# Redesigning a minibinder for an Xre/MbcA/ParS-like antitoxin domain

The target is the antitoxin Xre/MbcA/ParS-like toxin-binding domain-containing protein from Mycobacteriales.

Target sequence: MRDKGGRVAADDPLSAHRMKLLGEAFTQTQLAKLVGVSPSQTSRWTSGEERPSPSAAPALIDLEHVYARARLVWGSETARIWMESSNAFLAGARPLDVLRTEGPGRVLEALDAEMWGGAA

Starting binder: MKEILEEVIEVIKELRDEMPEDIAKELSIYIHALRRIIRRGDYDKEQILFIVSHLIFYLTELYLSLPEYRDLIAEKKEELEELLEEIEEQ

Structure prediction before any mutation:
């Protein structure tokens, strides 16, 4: 049986771990831009002072999924640079921007291309 | 390090064989990533620790969302935690 939420339930019982990981990988400005909130608010989330709002949780789950997938290909520095850099597979767009505007689908396809050299 | 990663791969395969298609597909990505490291011979400990620890995190998510697989998931998660400790000692 498949859970409709896939990786995480709507209340995200693992939000503290997820936010710690994301805060180590991305700046507060990057997280804020993705979710459409202030860096002060994302700082409270990554510090554990506050849990992400229900409206923000899906985007943060998607970011964590995409970032984890990139980390299967590269170490932390290269994965982060890849997420921030113009990408030919994405028609010159940056993976973080595509994730924000379109969701994770095309970004995951780009990562599959890197992982399997387009054969998968 | 190679032998430990091969054991991780076997644990993942044992879980994958019992899981629904979408989860099996995700687990296969972890297998591929570990095989890629073995093939290249570049054993970056930080990357390996991330992959295995994040796999354990993913299994924790599955444990919470798939009650019908809970015993199997817990068993494989425990095996992976033991292997993670071995990796940390390398």
């Amino acid at each position: 049986m498949r859970d409709k939420g896939g990786r995480v339930a709507a209340d995200d019982p693992l939000s503290a771990h997820r936010m710690k990981l994301l805060g180590e990988a991305f700046t507060q400005t990057q997280l804020a831009k993705l979710v459409g909130v202030s860096p002060s608010q994302t700082s409270r989330w990554t510090s554990g002072e506050e849990r992400p709002s229900p409206s923000a949780a899906p985007a943060l789950i998607d970011l964590e999924h995409v970032y984890a997938r990139a980390r299967l290909v590269w170490g932390s520095e290269t994965a982060r640079i890849w997420m921030e850099s113009s990408n030919a597979f994405l028609a010159g767009a940056r993976p973080l921007d595509v994730l924000r505007t379109e969701g994770p689908g095309r970004v995951l396809e780009a990562l599959d291309a890197e992982m399997w050299g387009g054969a998968a | 390090m190679k032998e430990i990663l091969e054991e991780v791969i076997e644990v993942i395969k044992e879980l994958r064989d019992e899981m629904p298609e979408d989860i099996a597909k995700e687990l296969s990505i972890y297998i591929h990533a570990l095989r890629r490291i073995i093939r290249r011979g570049d054993y970056d400990k930080e990357q390996i620790l991330f992959i295995v620890s994040h796999l354990i995190f993913y299994l924790t998510e599955l444990y919470l969302s798939l009650p019908e697989y809970r015993d199997l998931i817990a068993e494989k998660k425990e095996e992976l935690e033991e292997l993670l400790e071995e990796i940390e000692e390398q």

All structures and binding outcomes here are computed predictions, not laboratory measurements.

## L64Q

Binder L64, in helix 3, packs against the target's loop residues P13 and L14. The swap to glutamine appears detrimental to predicted binding. Q64 only grazes L14, probably because a polar amide suits this nonpolar patch poorly. The starting design remains the incumbent, the best so far.

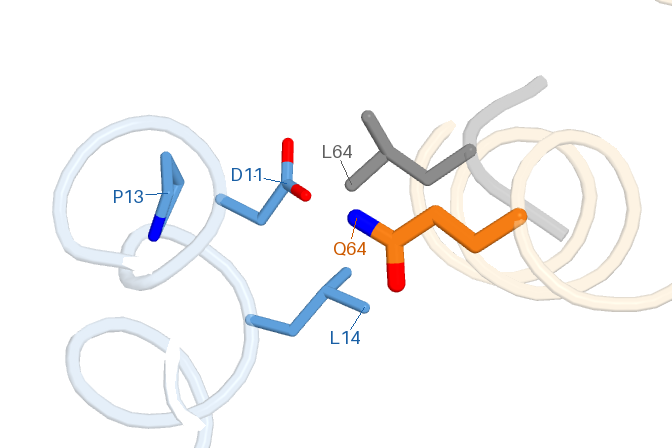
L64Q near target D11, P13 and L14, with the old side chain gray, the new one orange and target residues blue. Only one of the repeated predictions is pictured each time, with dashes for its possible hydrogen bonds; the text counts only contacts that most of the models share.

## D71E

Binder D71, in helix 4, has no steady contact with the target. By the model's reckoning, the D71E variant is a stronger binder than the incumbent and replaces it. E71 makes no steady contact either, so the interface does not explain the gain.

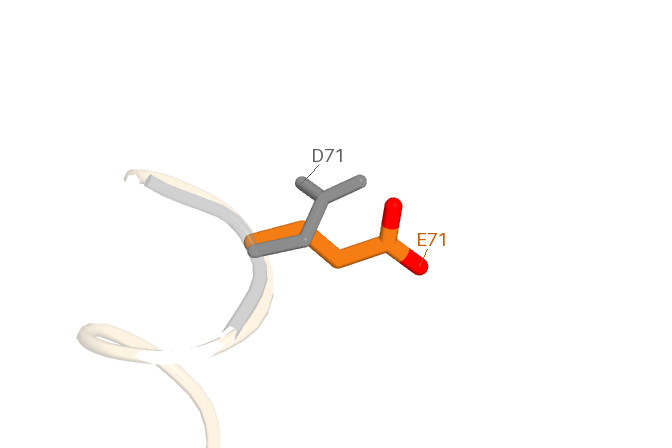
D71E, with no target residue close enough to draw.

## Q47T and F50D

In helix 3, binder Q47 hydrogen-bonds to the backbone of target R71 and V73, while binder F50 packs against target L21, Y67, A68 and R71. Predicted binding after these swaps moves downward, and the incumbent stays. The pose shifts, T47 loses contact, and D50 trades the ring's packing for a salt bridge with target R71. That charge pair seemingly cannot repay the combined losses.

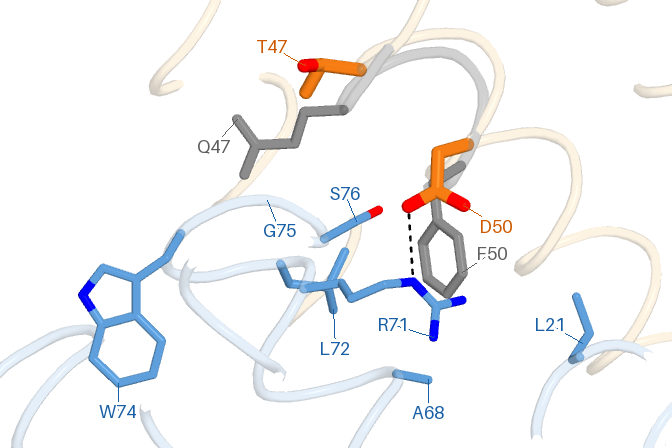
F50D and Q47T near target L21, A68, R71 and L72.

## R36D and F50H

Binder R36, in helix 2, hydrogen-bonds to the backbone of target V73, and binder F50 lies against target L21, Y67, A68 and R71. The pair appears inconsequential for predicted binding and is not kept. D36 loses contact, H50 packs only on target R71, and binder H32 stops packing on target M115. Neither the arginine's bond nor the phenylalanine's full reach seems essential.

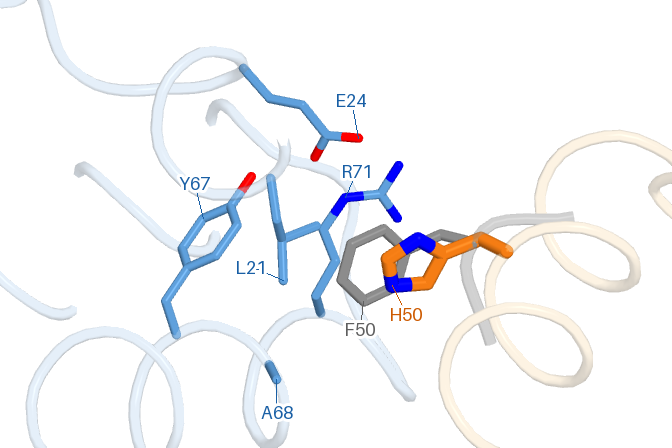
F50H near target L21, Y67, A68 and R71.

## S65A

Binder S65, in helix 3, makes no steady target contact. The model rates the S65A variant a far weaker binder than the incumbent, so serine stays. The variant cannot be placed on the target with confidence, and no lost side-chain contact explains why.

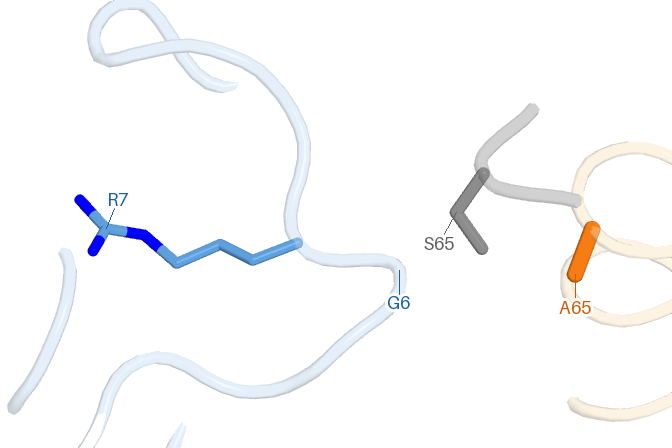
S65A laid onto the earlier design's pose, near target G6 and R7.

## I29Y and S65Q

Binder I29, in helix 2, packs against target R69, while binder S65 has no steady partner. Per the model, binding moves upward, and this variant becomes the incumbent. Y29 hydrogen-bonds to target R69 and D112 and packs against both, as well as M115 and W116. Q65 makes no steady contact. Tyrosine's broad ring and hydroxyl offer a plausible explanation, but this step cannot separate the two swaps.

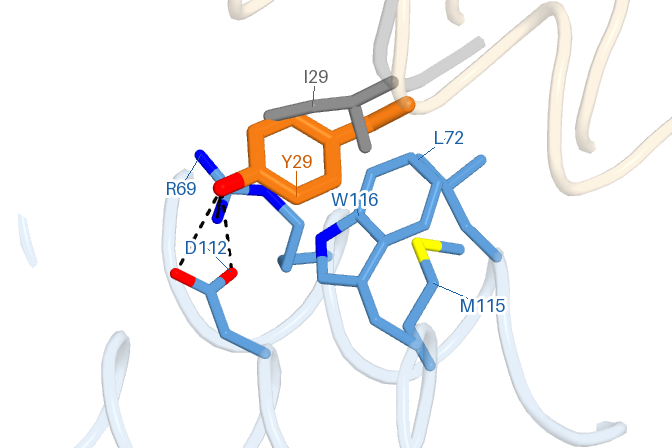
I29Y near target R69, D112, M115 and W116.

## I56S

Binder I56, in helix 3, has no lasting contact with the target. I56S appears to make little difference to predicted binding and is not kept. S56 has no partner either. Binder Y29 loses its hydrogen bond to target R69, which suggests that this bond is dispensable.

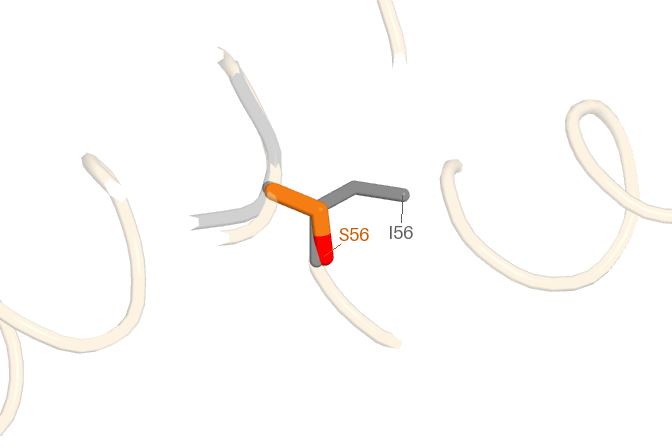
I56S, with no target residue within drawing range.

## E26K and E61D

Binder E26, in helix 2, hydrogen-bonds to and packs on target H65 and forms a salt bridge with R69. Binder E61, in helix 3, packs on target L14 and pairs with R18, though it lies near the like-charged target E64. By the model's reckoning, the variant binds far more weakly, and the incumbent stands.

K26 merely brushes H65, and D61 keeps only the L14 packing. Binder Y29, F57 and T60 also lose some packing. Charge reversal and a shortened acid probably each cost a salt bridge, but their shares of the decline are unknown.

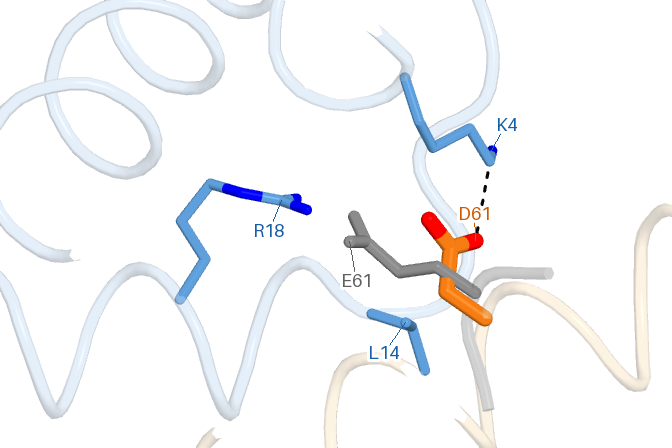
E61D near target K4, L14 and R18.

## D22H

Binder D22, in helix 2, makes no steady target contact. Predicted binding after D22H moves neither up nor down, so the incumbent stays. H22 finds no partner, consistent with a position outside the interface, and binder E26 stops packing on target H65 at no evident cost.

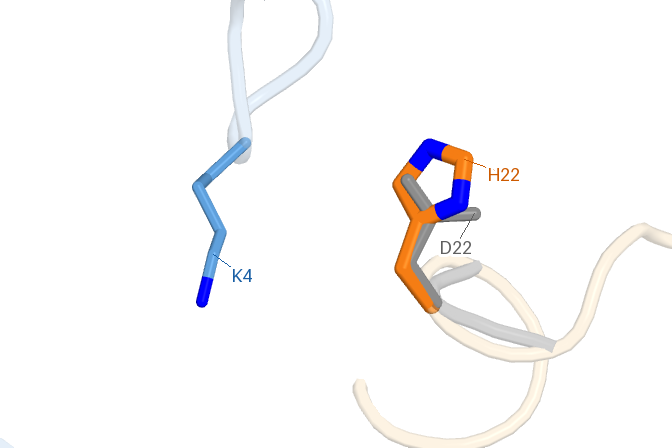
D22H near target K4.

## A33R and I51V

Binder A33 in helix 2 and I51 in helix 3 both pack against target L72. These swaps appear neutral for predicted binding and are not carried forward. Both new residues still touch L72, and R33 adds a hydrogen bond to its backbone. Binder Q47 loses a bond to the backbone of target W74, so small gains and losses may cancel.

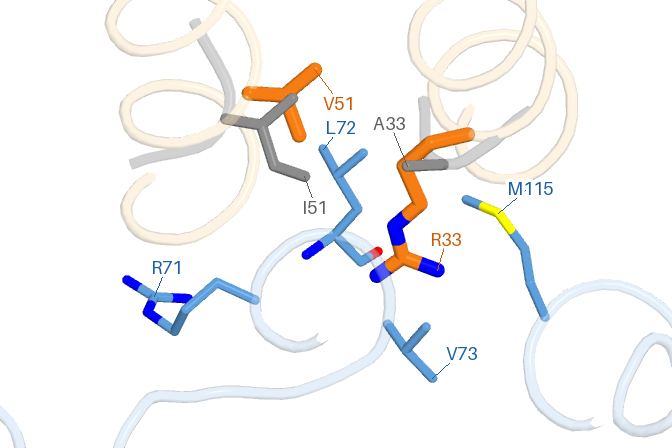
A33R and I51V near target R71, L72, V73 and M115.

## Y29H

Binder Y29 bonds to target R69 and D112 and packs against these, M115 and W116. The model judges the Y29H variant about as good a binder as the incumbent, which keeps its place. H29 retains the R69 bond and packs on R69 and M115. A smaller polar ring apparently suffices, without reaching D112 or W116.

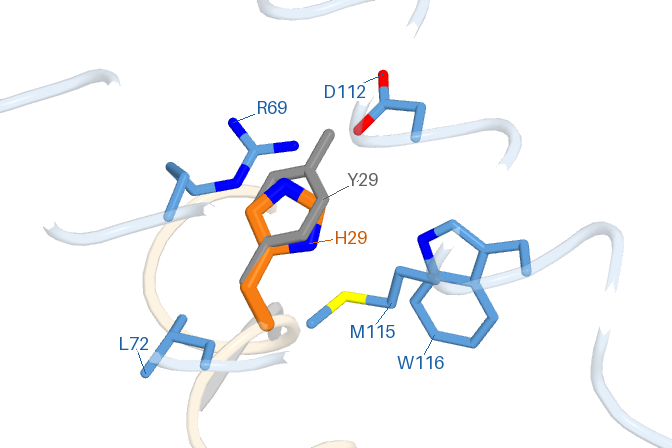
Y29H near target R69, D112, M115 and W116.

## E61V

Binder E61 rests on target L14 and forms a salt bridge with R18, close to target E64. Per the model, binding after E61V moves sharply downward, and glutamate stays. V61 has no steady contact, binder F57 leaves target R18, and binder H54 leaves target A68. New bonds from binder E46 to target R71 and S76 do not compensate. The pairing with R18 probably outweighs any repulsion from E64.

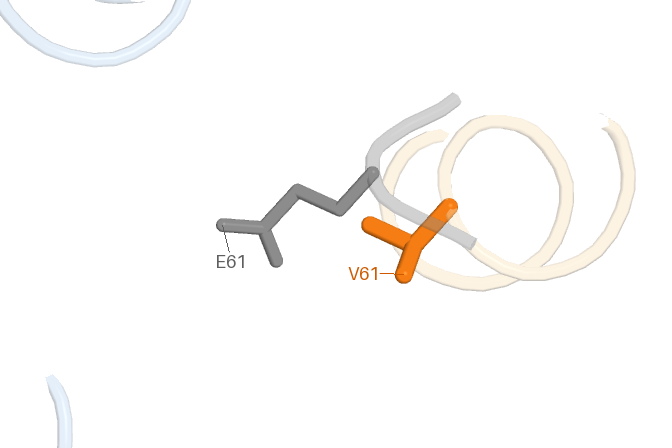
E61V, with the old binder laid onto the new pose and no target residue close enough to draw.

## R39K and F57M

Binder R39, in helix 2, has no steady partner, while binder F57, in helix 3, packs against target L14, H17 and R18. The pair appears highly detrimental to predicted binding and is discarded. K39 makes no steady contact, M57 touches only H17, and binder T60 loses target L14. Losing the broad ring is the likelier cause, though the swaps come together.

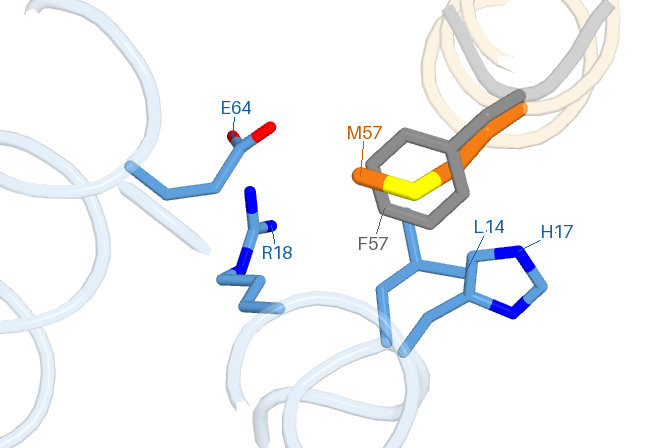
F57M near target L14, H17, R18 and E64.

## A33V

Binder A33 sits against target L72. By the model's reckoning, the A33V variant is a much weaker binder, so alanine stays. V33 still packs on L72, and binder Q47 loses a hydrogen bond to target R71, which hardly explains so large a drop. Size alone is an unlikely cause, since arginine fits here. Valine's branching next to the backbone may crowd the site or strain the helix.

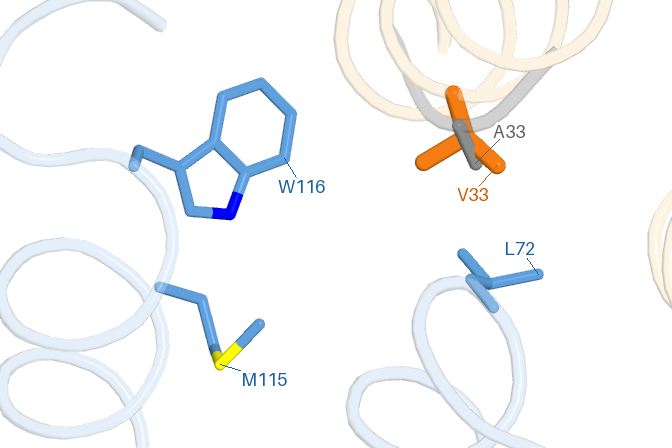
A33V near target L72, M115 and W116.

## H32S and A33E

Binder H32, in helix 2, bonds to the backbone of target M115 and packs on M115 and W116, while binder A33 touches target L72. Predicted binding holds about level, and the incumbent remains. S32 loses contact, and binder Y29 also leaves M115 and W116. E33 packs on target L72 and V73, and binder Q47 and F50 gain contacts with L72. These additions may offset the losses.

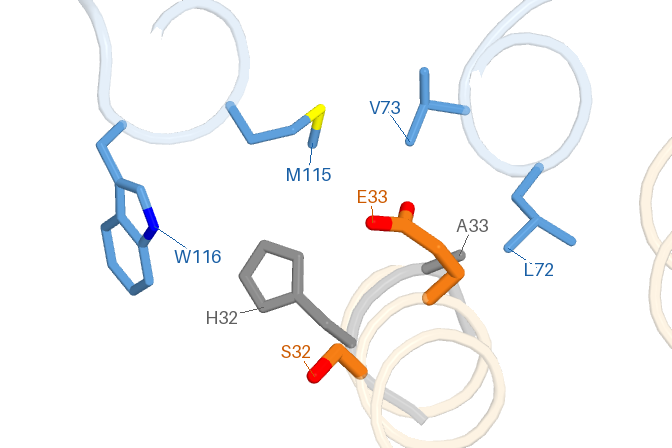
A33E and H32S near target L72, V73, M115 and W116.

## Y29F and E61Q

Binder Y29 bonds to target R69 and D112 and also packs on M115 and W116. Binder E61 touches target L14 and pairs with R18. The swaps appear severely detrimental to predicted binding and are dropped. F29 packs on target R69, L72, M115 and W116 without hydrogen bonds. Q61 loses contact, and binder F57 again leaves target R18. The resemblance to E61V points toward the missing charge, although Y29F may contribute.

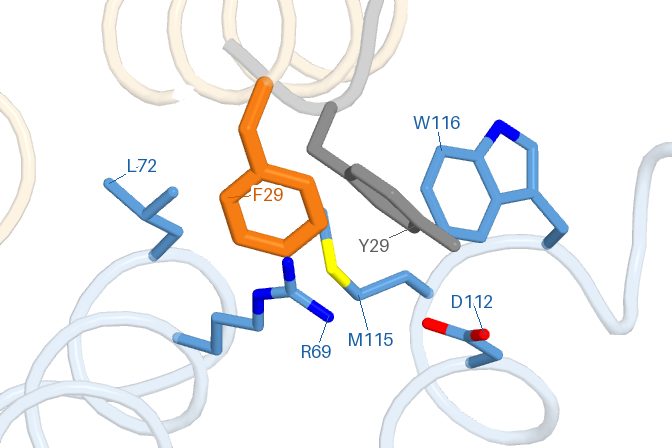
Y29F near target R69, L72, D112, M115 and W116.

## F57S

Binder F57 covers target L14, H17 and R18. The model rates the F57S variant far weaker than the incumbent, which stays. S57 makes no steady contact, and binder E26 loses its hold on target H65. Binder Q47 gains packing on target W74 and G75, but serine is probably too small to replace the ring.

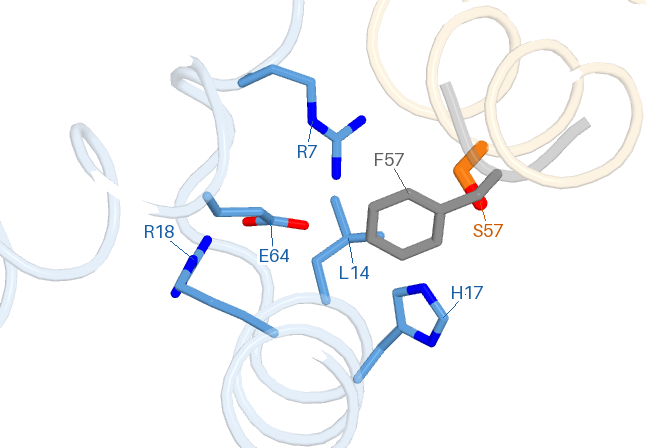
F57S near target L14, H17, R18 and E64.

## The final design

The best design carries I29Y, S65Q and D71E. It is predicted to bind far better than the starting design, with a confidently modelled interface.

Final binder: MKEILEEVIEVIKELRDEMPEDIAKELSYYIHALRRIIRRGDYDKEQILFIVSHLIFYLTELYLQLPEYRELIAEKKEELEELLEEIEEQ

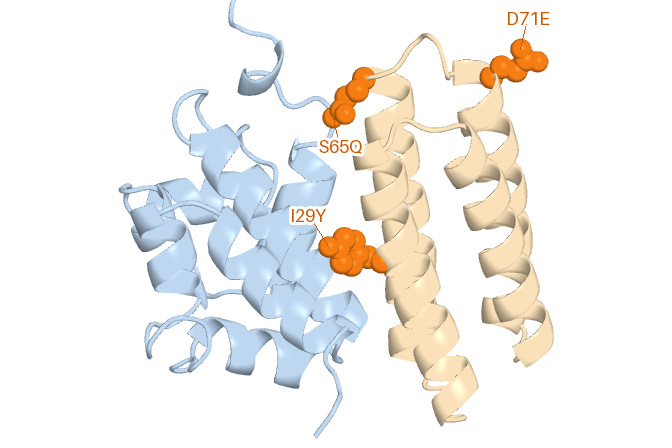
The final complex, with the target pale blue, the binder pale orange and side chains that differ from the start as orange spheres.

## What this target wants

The predictions most clearly favor binder F57 and E61, a broad aromatic ring and a long acid meeting target L14 and R18. Every variant that changes either fares far worse. Nearby, they favor nonpolar leucine at binder position 64, against target P13 and L14.

In helix 2, they favor a polar ring, tyrosine or histidine, at binder position 29 against target R69 and M115. Binder E26 supplies a complementary charge for R69, though it is never changed alone. Binder Y30, A33 and I51 surround target L72, and position 33 accepts arginine or glutamate in paired swaps. Binder Q47 and F50 provide hydrogen bonds and packing around target R71, while binder H32 and R36 seem more negotiable.

The predictions disfavor valine at binder position 33, alanine at 65, and the combination of Q47T with F50D. They also favor glutamate over aspartate at binder position 71, a reminder that residues without steady target contacts can still matter.